Scientist: The target is the host attachment protein from Burkholderiales: MKPDLILVANAANARLYAHSTRERGLLMLDTLQAPESRLHSHELDTGPIGHERSDSRPGGVMLAPRMDAQHKRQLAFARQLAQRIDTALQTHAYGDVVLFAACPFLGKVKNALGADARKALRDAVPLDLTHFDGDELWHRVNNALRPGVGSAG

The starting nanobody, numbered sequentially along its chain, is: QVQLQESGGGLVQPGGSLRLSCAASGSNLSDYAMGWYRQAPGKQREQVATITRDGSTGYADSVKGRFTISRDNAKNTVYLQMNSLKPEDTAVYYCNAVGLGGDELGGNSWGQGTQVTVSS

This is the structural model for those sequences.
């Protein structure tokens, strides 16, 4: 009887839906967007190689801080999505949770889920469906959830 | 507990327009995602339009460009403006509210429905 929560996300934006097999269509509950999601790669010196330093020591990778910043933003967004799912589950109005996102972002969201959301997690599907809406999205979600077609994510 | 009452249905000729209203009582609609659904006899109930609390909307492909969902939180009411109506739009139209809060008030509530008939 309770509808399921369906998250459709990528690393920059997400939509949260309620899904029930009794009705055709997905009820959009919320839209979420990461804050600033892009770092300009031009902030890095375009130095081509790891030999720009003559120190001969291993290490000194200059790209790591910018990679870390983008990674931190994606983790923060994944935690935001996980918290939103937790808040919805606390209403007791929803049944299971299904996640749709491409790897590796899917993994970040799964890892950010709290204990209740993990218990409610029915499937984590490695598909980025964020550019579909309406009837097409509904069909793709239902096809991914059919018994005997599913694969754990 | 939110209670929903639809109105504005009726008989209309093809190409005509109707505006459906969904008035809420018992709770403030600003805390709900809302949808309009329809059901023709012998068919599955289908979503027509959705609107989030902050006003983001979605539509079924069959009604895009013809129907517009809107909400007026001050009047605690959601509307469906239906233009260029076709005989295949004939159905009972239902309003649906789904709570987004962190309490037990987040239910799934339905109105009683209002009949729309598009016929010459």
């Amino acid at each position: 009887m309770k509808p399921d929560l369906i998250l459709v996300a990528n690393a920059a934006n997400a939509r949260l839906y309620a899904h029930s097999t009794r009705e055709r269509g997905l009820l959009m509950l919320d839209t979420l967007q990461a804050p600033e999601s892009r770092l300009h790669s031009h902030e890095l010196d375009t130095g081509p190689i790891g030999h720009e330093r003559s120190d001969s020591r291993p290490g000194g990778v200059m790209l790591a801080p910018r990679m870390d910043a983008q990674h931190k933003r994606q983790l923060a967004f994944a935690r935001q999505l996980a918290q939103r799912i937790d808040t919805a589950l606390q209403t007791h109005a929803y049944g299971d949770v299904v996640l749709f996102a491409a790897c590796p972002f899917l993994g970040k969201v799964k890892n950010a889920l709290g204990a209740d959301a993990r218990k409610a997690l029915r499937d984590a599907v490695p598909l980025d469906l964020t550019h579909f809406d309406g009837d097409e999205l509904w069909h793709r979600v239902n096809n991914a959830l059919r018994p005997g077609v599913g694969s754990a994510g | 507990q939110v209670q929903l009452q639809e109105s504005g249905g009726g008989l209309v000729q093809p190409g005509g327009s109707l505006r459906l209203s969904c008035a809420a009582s018992g709770s403030n609609l600003s805390d709900y995602a809302m949808g309009w659904y329809r059901q023709a006899p012998g068919k599955q109930r289908e979503q027509v339009a959705t609107i989030t609390r902050d006003g983001s909307t979605g539509y079924a492909d069959s009604v895009k460009g013809r129907f517009t969902i809107s909400r007026d939180n001050a009047k605690n009411t959601v509307y469906l403006q239906m233009n260029s109506l076709k005989p295949e739009d004939t159905a009972v139209y239902y309003c649906n509210a789904v709570g987004l809060g962190g309490d037990e008030l987040g239910g799934n509530s339905w109105g009683q429905g209002t009949q729309v008939t598009v016929s010459s």

All structures and binding effects here are inferred by computation, not measured. What does Thr50→Met/Thr52→Ile do in the binder's CDR2?

Colleague: That candidate is predicted to bind far worse. Binder Thr50 originally rests on target Leu27, and Thr52 on target Met28, Leu29 and Asp30. The edited binder has no reliable placement, perhaps because larger side chains crowd this strand.

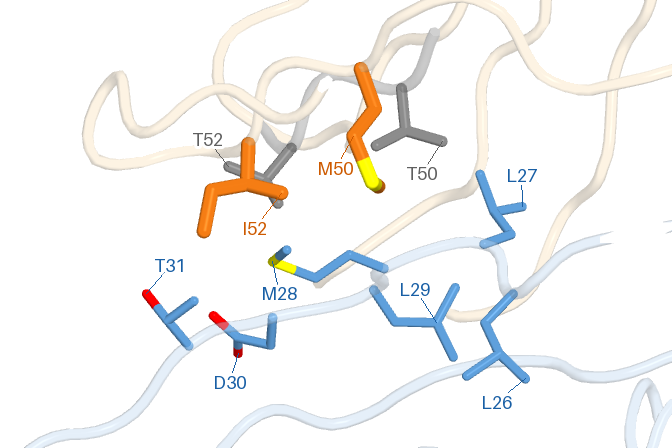
Thr50→Met/Thr52→Ile beside target Leu26 to Thr31, with old side chains gray, new ones orange and target residues blue. Dashes in these pictures mark polar contacts in a single prediction; the discussion ignores those that don't recur across predictions.

Scientist: What about Ser56→Arg/Tyr59→Glu, also in CDR2?

Colleague: The modelled interface deteriorates sharply. Ser56 only grazes target Met28 and Thr31, whereas arginine hydrogen-bonds to Thr31. Glu59 loses tyrosine's faint contact with target Gly134. Elsewhere, binder Asn108 gains packing on target Pro3, but binder Gln44 loses its hydrogen bond to the target's Thr21 backbone, and binder Lys64 its salt bridge to target Asp133. Those losses may outweigh the gains.

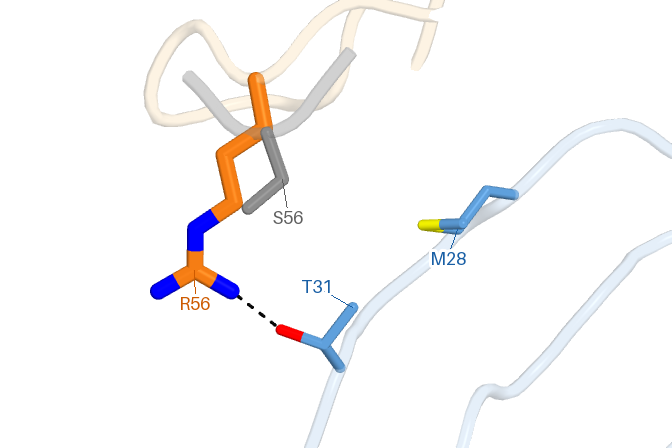
Ser56→Arg with target Met28 and Thr31.

Scientist: And Thr52→Leu/Gly58→Gln in the same loop?

Colleague: Predicted binding is much worse. In the parent sequence, Thr52 lies against target Met28 to Asp30, and Gly58 skims Met28. Both edits add bulk near that strand, but no dependable pose emerges to show which matters.

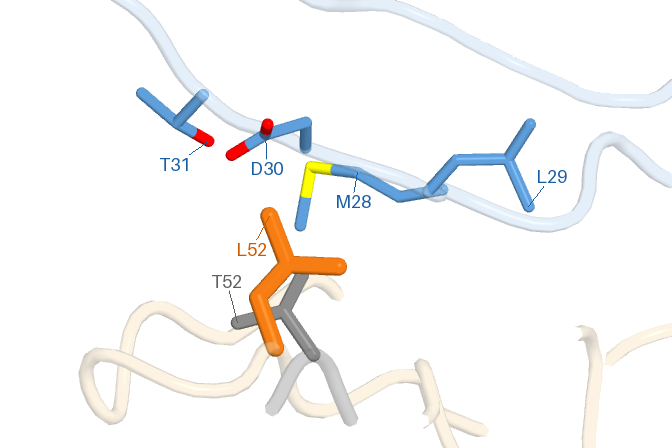
Thr52→Leu with target Met28, Leu29, Asp30 and Thr31.

Scientist: How does Gly102→His/Gly106→Glu fare in CDR3?

Colleague: It is predicted to bind worse. His102 loses glycine's light touch on target Thr91, while position 106 still only brushes target Ala93. Binder Asp61 gains a backbone hydrogen bond to target Asp135. These contacts don't readily explain the decline, though the loop may miss glycine's flexibility.

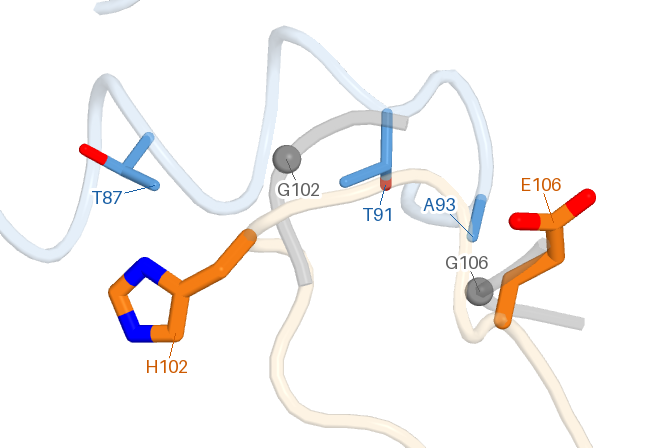
Gly102→His/Gly106→Glu with target Thr87, Thr91 and Ala93.

Scientist: What happens with Gly99→Leu/Asp103→Gly in that loop?

Colleague: The modelled interface improves, and this becomes the parent sequence. Leu99 keeps glycine's backbone hydrogen bond to target Tyr94 and adds packing against target Thr91, a helix residue whose methyl group suits a nonpolar neighbour. Gly103 gives up aspartate's marginal contact with Thr91. The added packing is a plausible cause, but neither edit is tested alone.

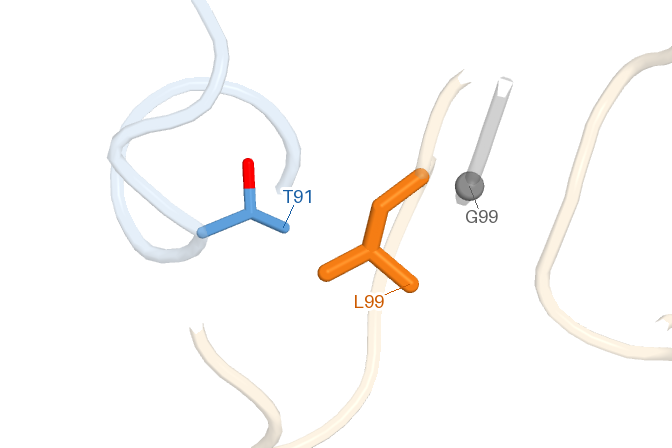
Gly99→Leu with target Thr91.

Scientist: What does Ser56→Thr do by itself in CDR2?

Colleague: This candidate is predicted to bind better, so the edit is carried forward. Where serine hardly reaches target Met28 and Thr31, threonine settles against Thr31. Its extra methyl group probably fills a small gap while the hydroxyl is retained.

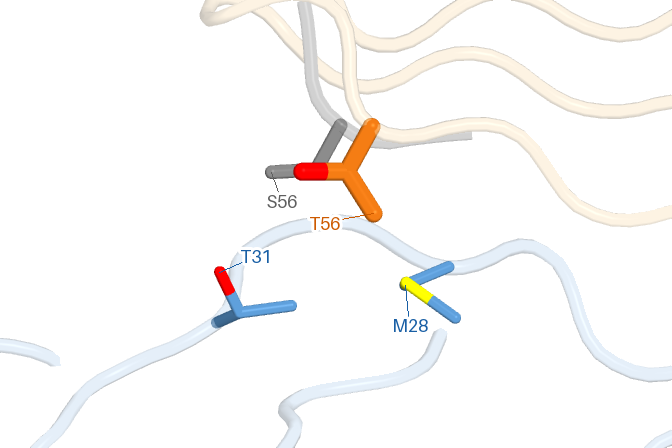
Ser56→Thr with target Met28 and Thr31.

Scientist: How about Thr50→Trp/Leu99→Trp, across CDR2 and CDR3?

Colleague: The modelled interface deteriorates severely. The parent sequence has Thr50 against target Leu27, and Leu99 contacting target Thr91 and Tyr94. With the tryptophans, the binder cannot be placed with confidence. One or both rings may be too large.

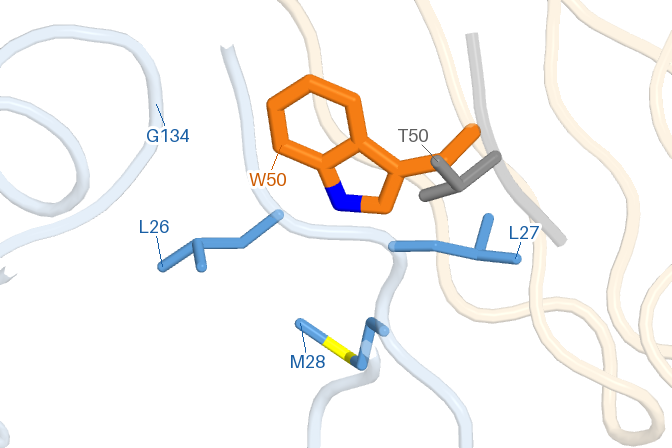
Thr50→Trp with target Leu26, Leu27, Met28 and Gly134.

Scientist: And Thr52→Leu/Leu100→Phe, in those same loops?

Colleague: It is predicted to bind far worse. Both original residues touch target Leu29, with Thr52 also reaching target Met28 and Leu100 target Asp30. Enlarging both might overfill the space around Leu29, although the new pose is too uncertain to tell.

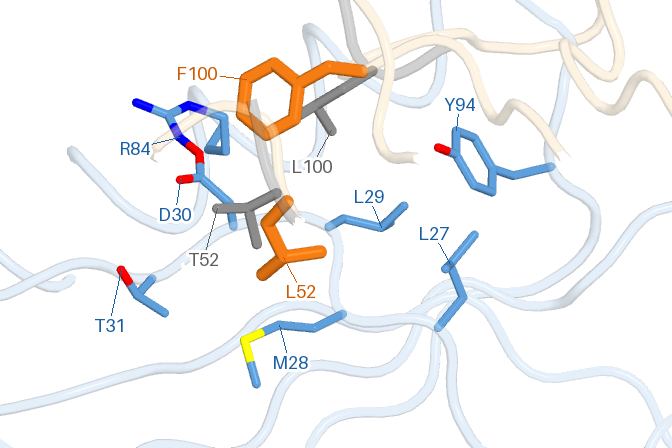
Thr52→Leu/Leu100→Phe laid onto the parent sequence's pose, with target Leu27 to Thr31, Arg84 and Tyr94.

Scientist: What comes of Val98→Leu/Leu100→Ile in CDR3?

Colleague: Predicted binding is better, and both edits join the parent sequence. Leu98 keeps valine's contacts with target Leu27, Leu29 and Tyr94 and extends to target Pro3. Ile100 stays on Leu29 but drops leucine's contact with target Asp30. Together they seem to fit this hydrophobic patch more closely, though their contributions cannot be separated.

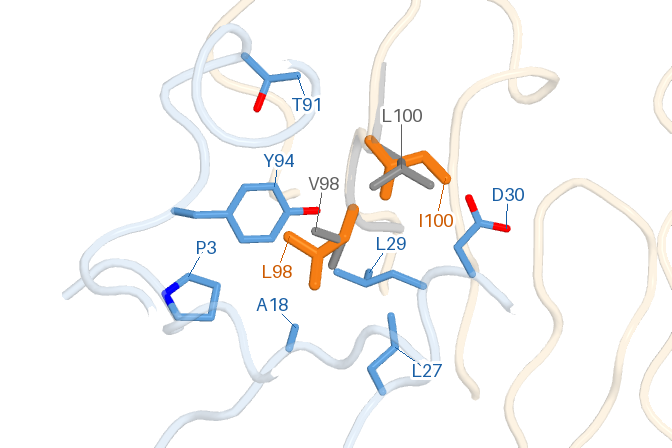
Val98→Leu/Leu100→Ile with target residues including Pro3, Leu27, Leu29, Asp30 and Tyr94.

Scientist: What does Arg53→Asp do in CDR2?

Colleague: The modelled interface deteriorates greatly. Binder Arg53 forms a salt bridge with target Asp30, despite lying near the positive target Arg84. Aspartate yields no trustworthy pose. Reversing the charge probably turns attraction to Asp30 into repulsion, outweighing any relief near Arg84.

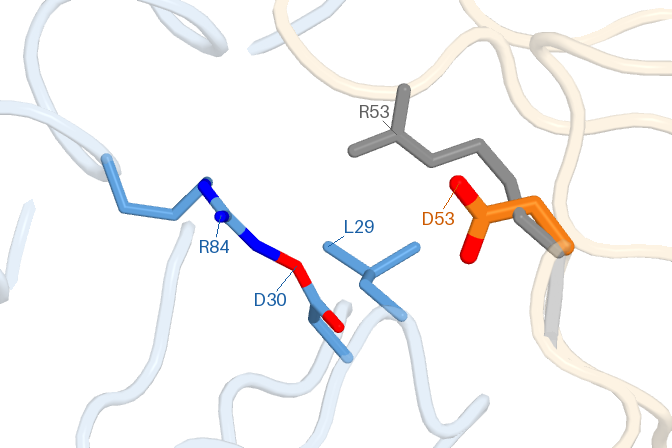
Arg53→Asp laid onto the parent sequence's pose, with target Leu29, Asp30 and Arg84.

Scientist: And Gly107→Leu/Asn108→His in CDR3?

Colleague: That pair is predicted to bind much worse. His108 sits against target Pro3, which asparagine only grazes, but Leu107 loses glycine's slight contact with target Ala93. Binder Thr52, Leu98 and Leu105 also lose their packing on target Leu29, Pro3 and Thr91, respectively. This suggests a disturbance that spreads beyond the edited positions.

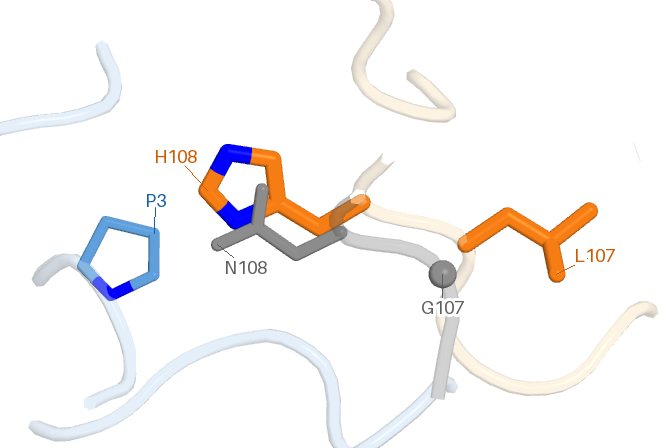
Gly107→Leu/Asn108→His with target Pro3.

Scientist: What about Ile100→Ser/Gly101→Gln, earlier in that loop?

Colleague: Here the modelled interface deteriorates markedly. Ile100's packing against target Leu29 gives way to a serine that just brushes target Thr91. Gln101 loses glycine's faint contacts with target Thr87 and Thr91. Binder Leu98 also comes off Leu29, and binder Gln47 off target Gly25, although binder Arg53 is no longer near target Arg84. Small, polar serine may cover Leu29 poorly, but the glutamine could contribute too.

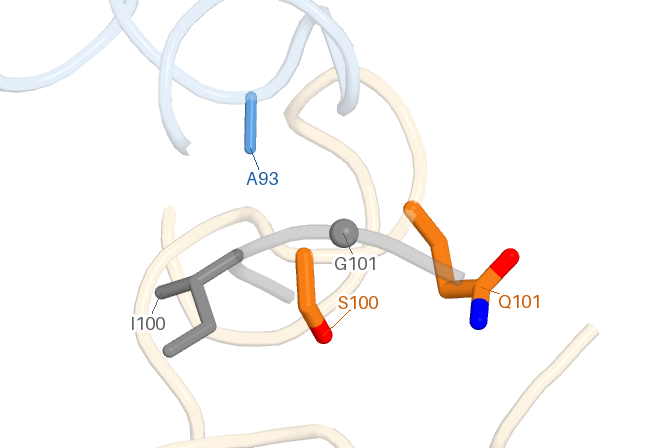
Ile100→Ser/Gly101→Gln with target Ala93, the old binder laid onto the new pose.

Scientist: How does Thr52→Val do alone in CDR2?

Colleague: It is predicted to bind worse. Valine keeps threonine's contacts with target Met28 and Leu29 and adds target Asp30. Binder Asp54 gains a hydrogen bond to target Thr31 and escapes Asp30's like charge, while binder Leu98 loses target Pro3. These mixed changes don't clearly explain the result. Since valine is about threonine's size, the hydroxyl may matter.

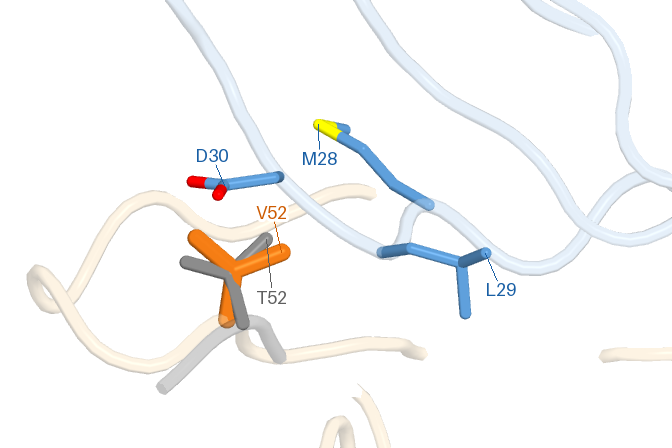
Thr52→Val with target Met28, Leu29 and Asp30.

Scientist: What of Ala33→Leu/Ile100→Thr, in CDR1 and CDR3?

Colleague: Binding is expected to be far worse. Ala33 and Ile100 both lean on target Leu29 in the parent sequence, and this candidate has no convincing placement. Leucine may crowd that spot, threonine may be too polar for it, or both.

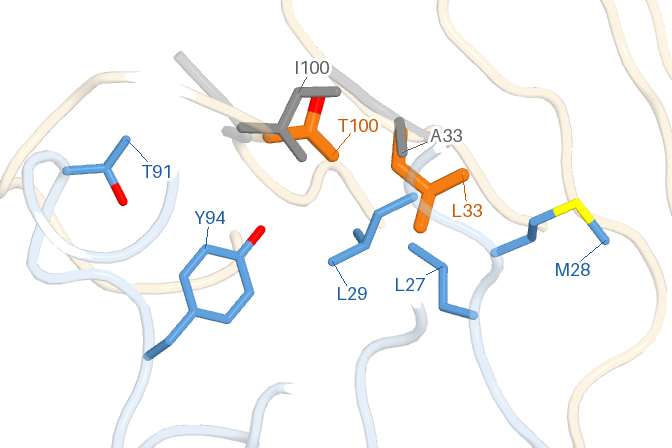
Ala33→Leu/Ile100→Thr laid onto the parent sequence's pose, with target Leu27 to Leu29, Thr91 and Tyr94.

Scientist: And Thr50→Leu/Leu105→Phe, in CDR2 and CDR3?

Colleague: The modelled interface deteriorates steeply. Beforehand, Thr50 meets target Leu27, and Leu105 meets target Thr91 and His92. Afterwards, no pose is reliable. Methionine, tryptophan and leucine at binder position 50 all accompany this outcome, suggesting limited room, though each comes with another edit.

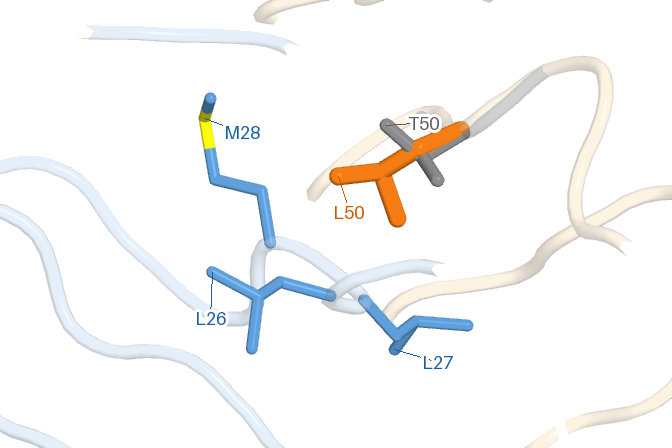
Thr50→Leu laid onto the parent sequence's pose, with target Leu26, Leu27 and Met28.

Scientist: Which design is best overall?

Colleague: The one carrying Ser56→Thr/Val98→Leu/Gly99→Leu/Leu100→Ile/Asp103→Gly, which is predicted to bind far better than the start and has a confidently modelled interface: QVQLQESGGGLVQPGGSLRLSCAASGSNLSDYAMGWYRQAPGKQREQVATITRDGTTGYADSVKGRFTISRDNAKNTVYLQMNSLKPEDTAVYYCNALLIGGGELGGNSWGQGTQVTVSS

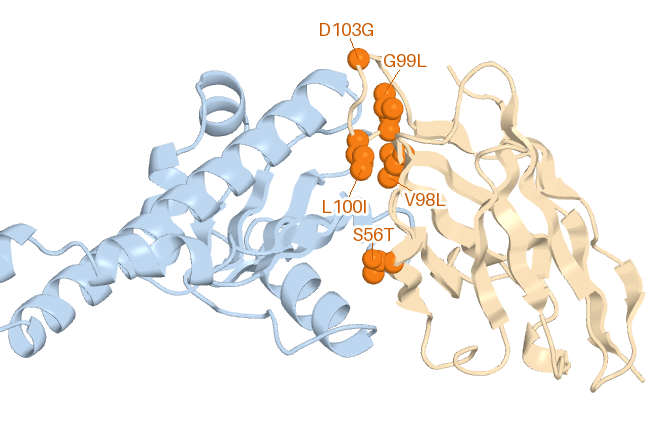
The whole final complex, with the target pale blue, the binder pale orange and side chains that differ from the start as orange spheres.

Scientist: So what does this target want from a binder?

Colleague: The predictions favor medium-sized aliphatic side chains in CDR3: Leu98 on the target patch of Pro3, Leu27, Leu29 and Tyr94, Ile100 on target Leu29, and Leu99 and Leu105 on target Thr91. Backbone hydrogen bonds link binder Leu99 to target Tyr94 and binder Gly106 to target Thr91.

Along the target strand from Leu27 to Thr31, they favor compact binder residues, namely Ala33 and threonines at 50, 52 and 56, with a positive Arg53 opposite target Asp30. The framework carries part of the modelled interface too: binder Tyr37, Gln44 to Gln47 and Trp110 hold the target loop from Thr21 to Leu26 through packing and hydrogen bonds to its backbone, though no edit tests them.

Single edits to the binder argue against a negative charge at 53 or losing the hydroxyl at 52. Paired edits suggest, less firmly, avoiding extra bulk at 33, 50 and 52, aromatic rings at 99, 100 and 105, small polar residues at 100, and replacement of the glycines at 101, 102, 106 and 107.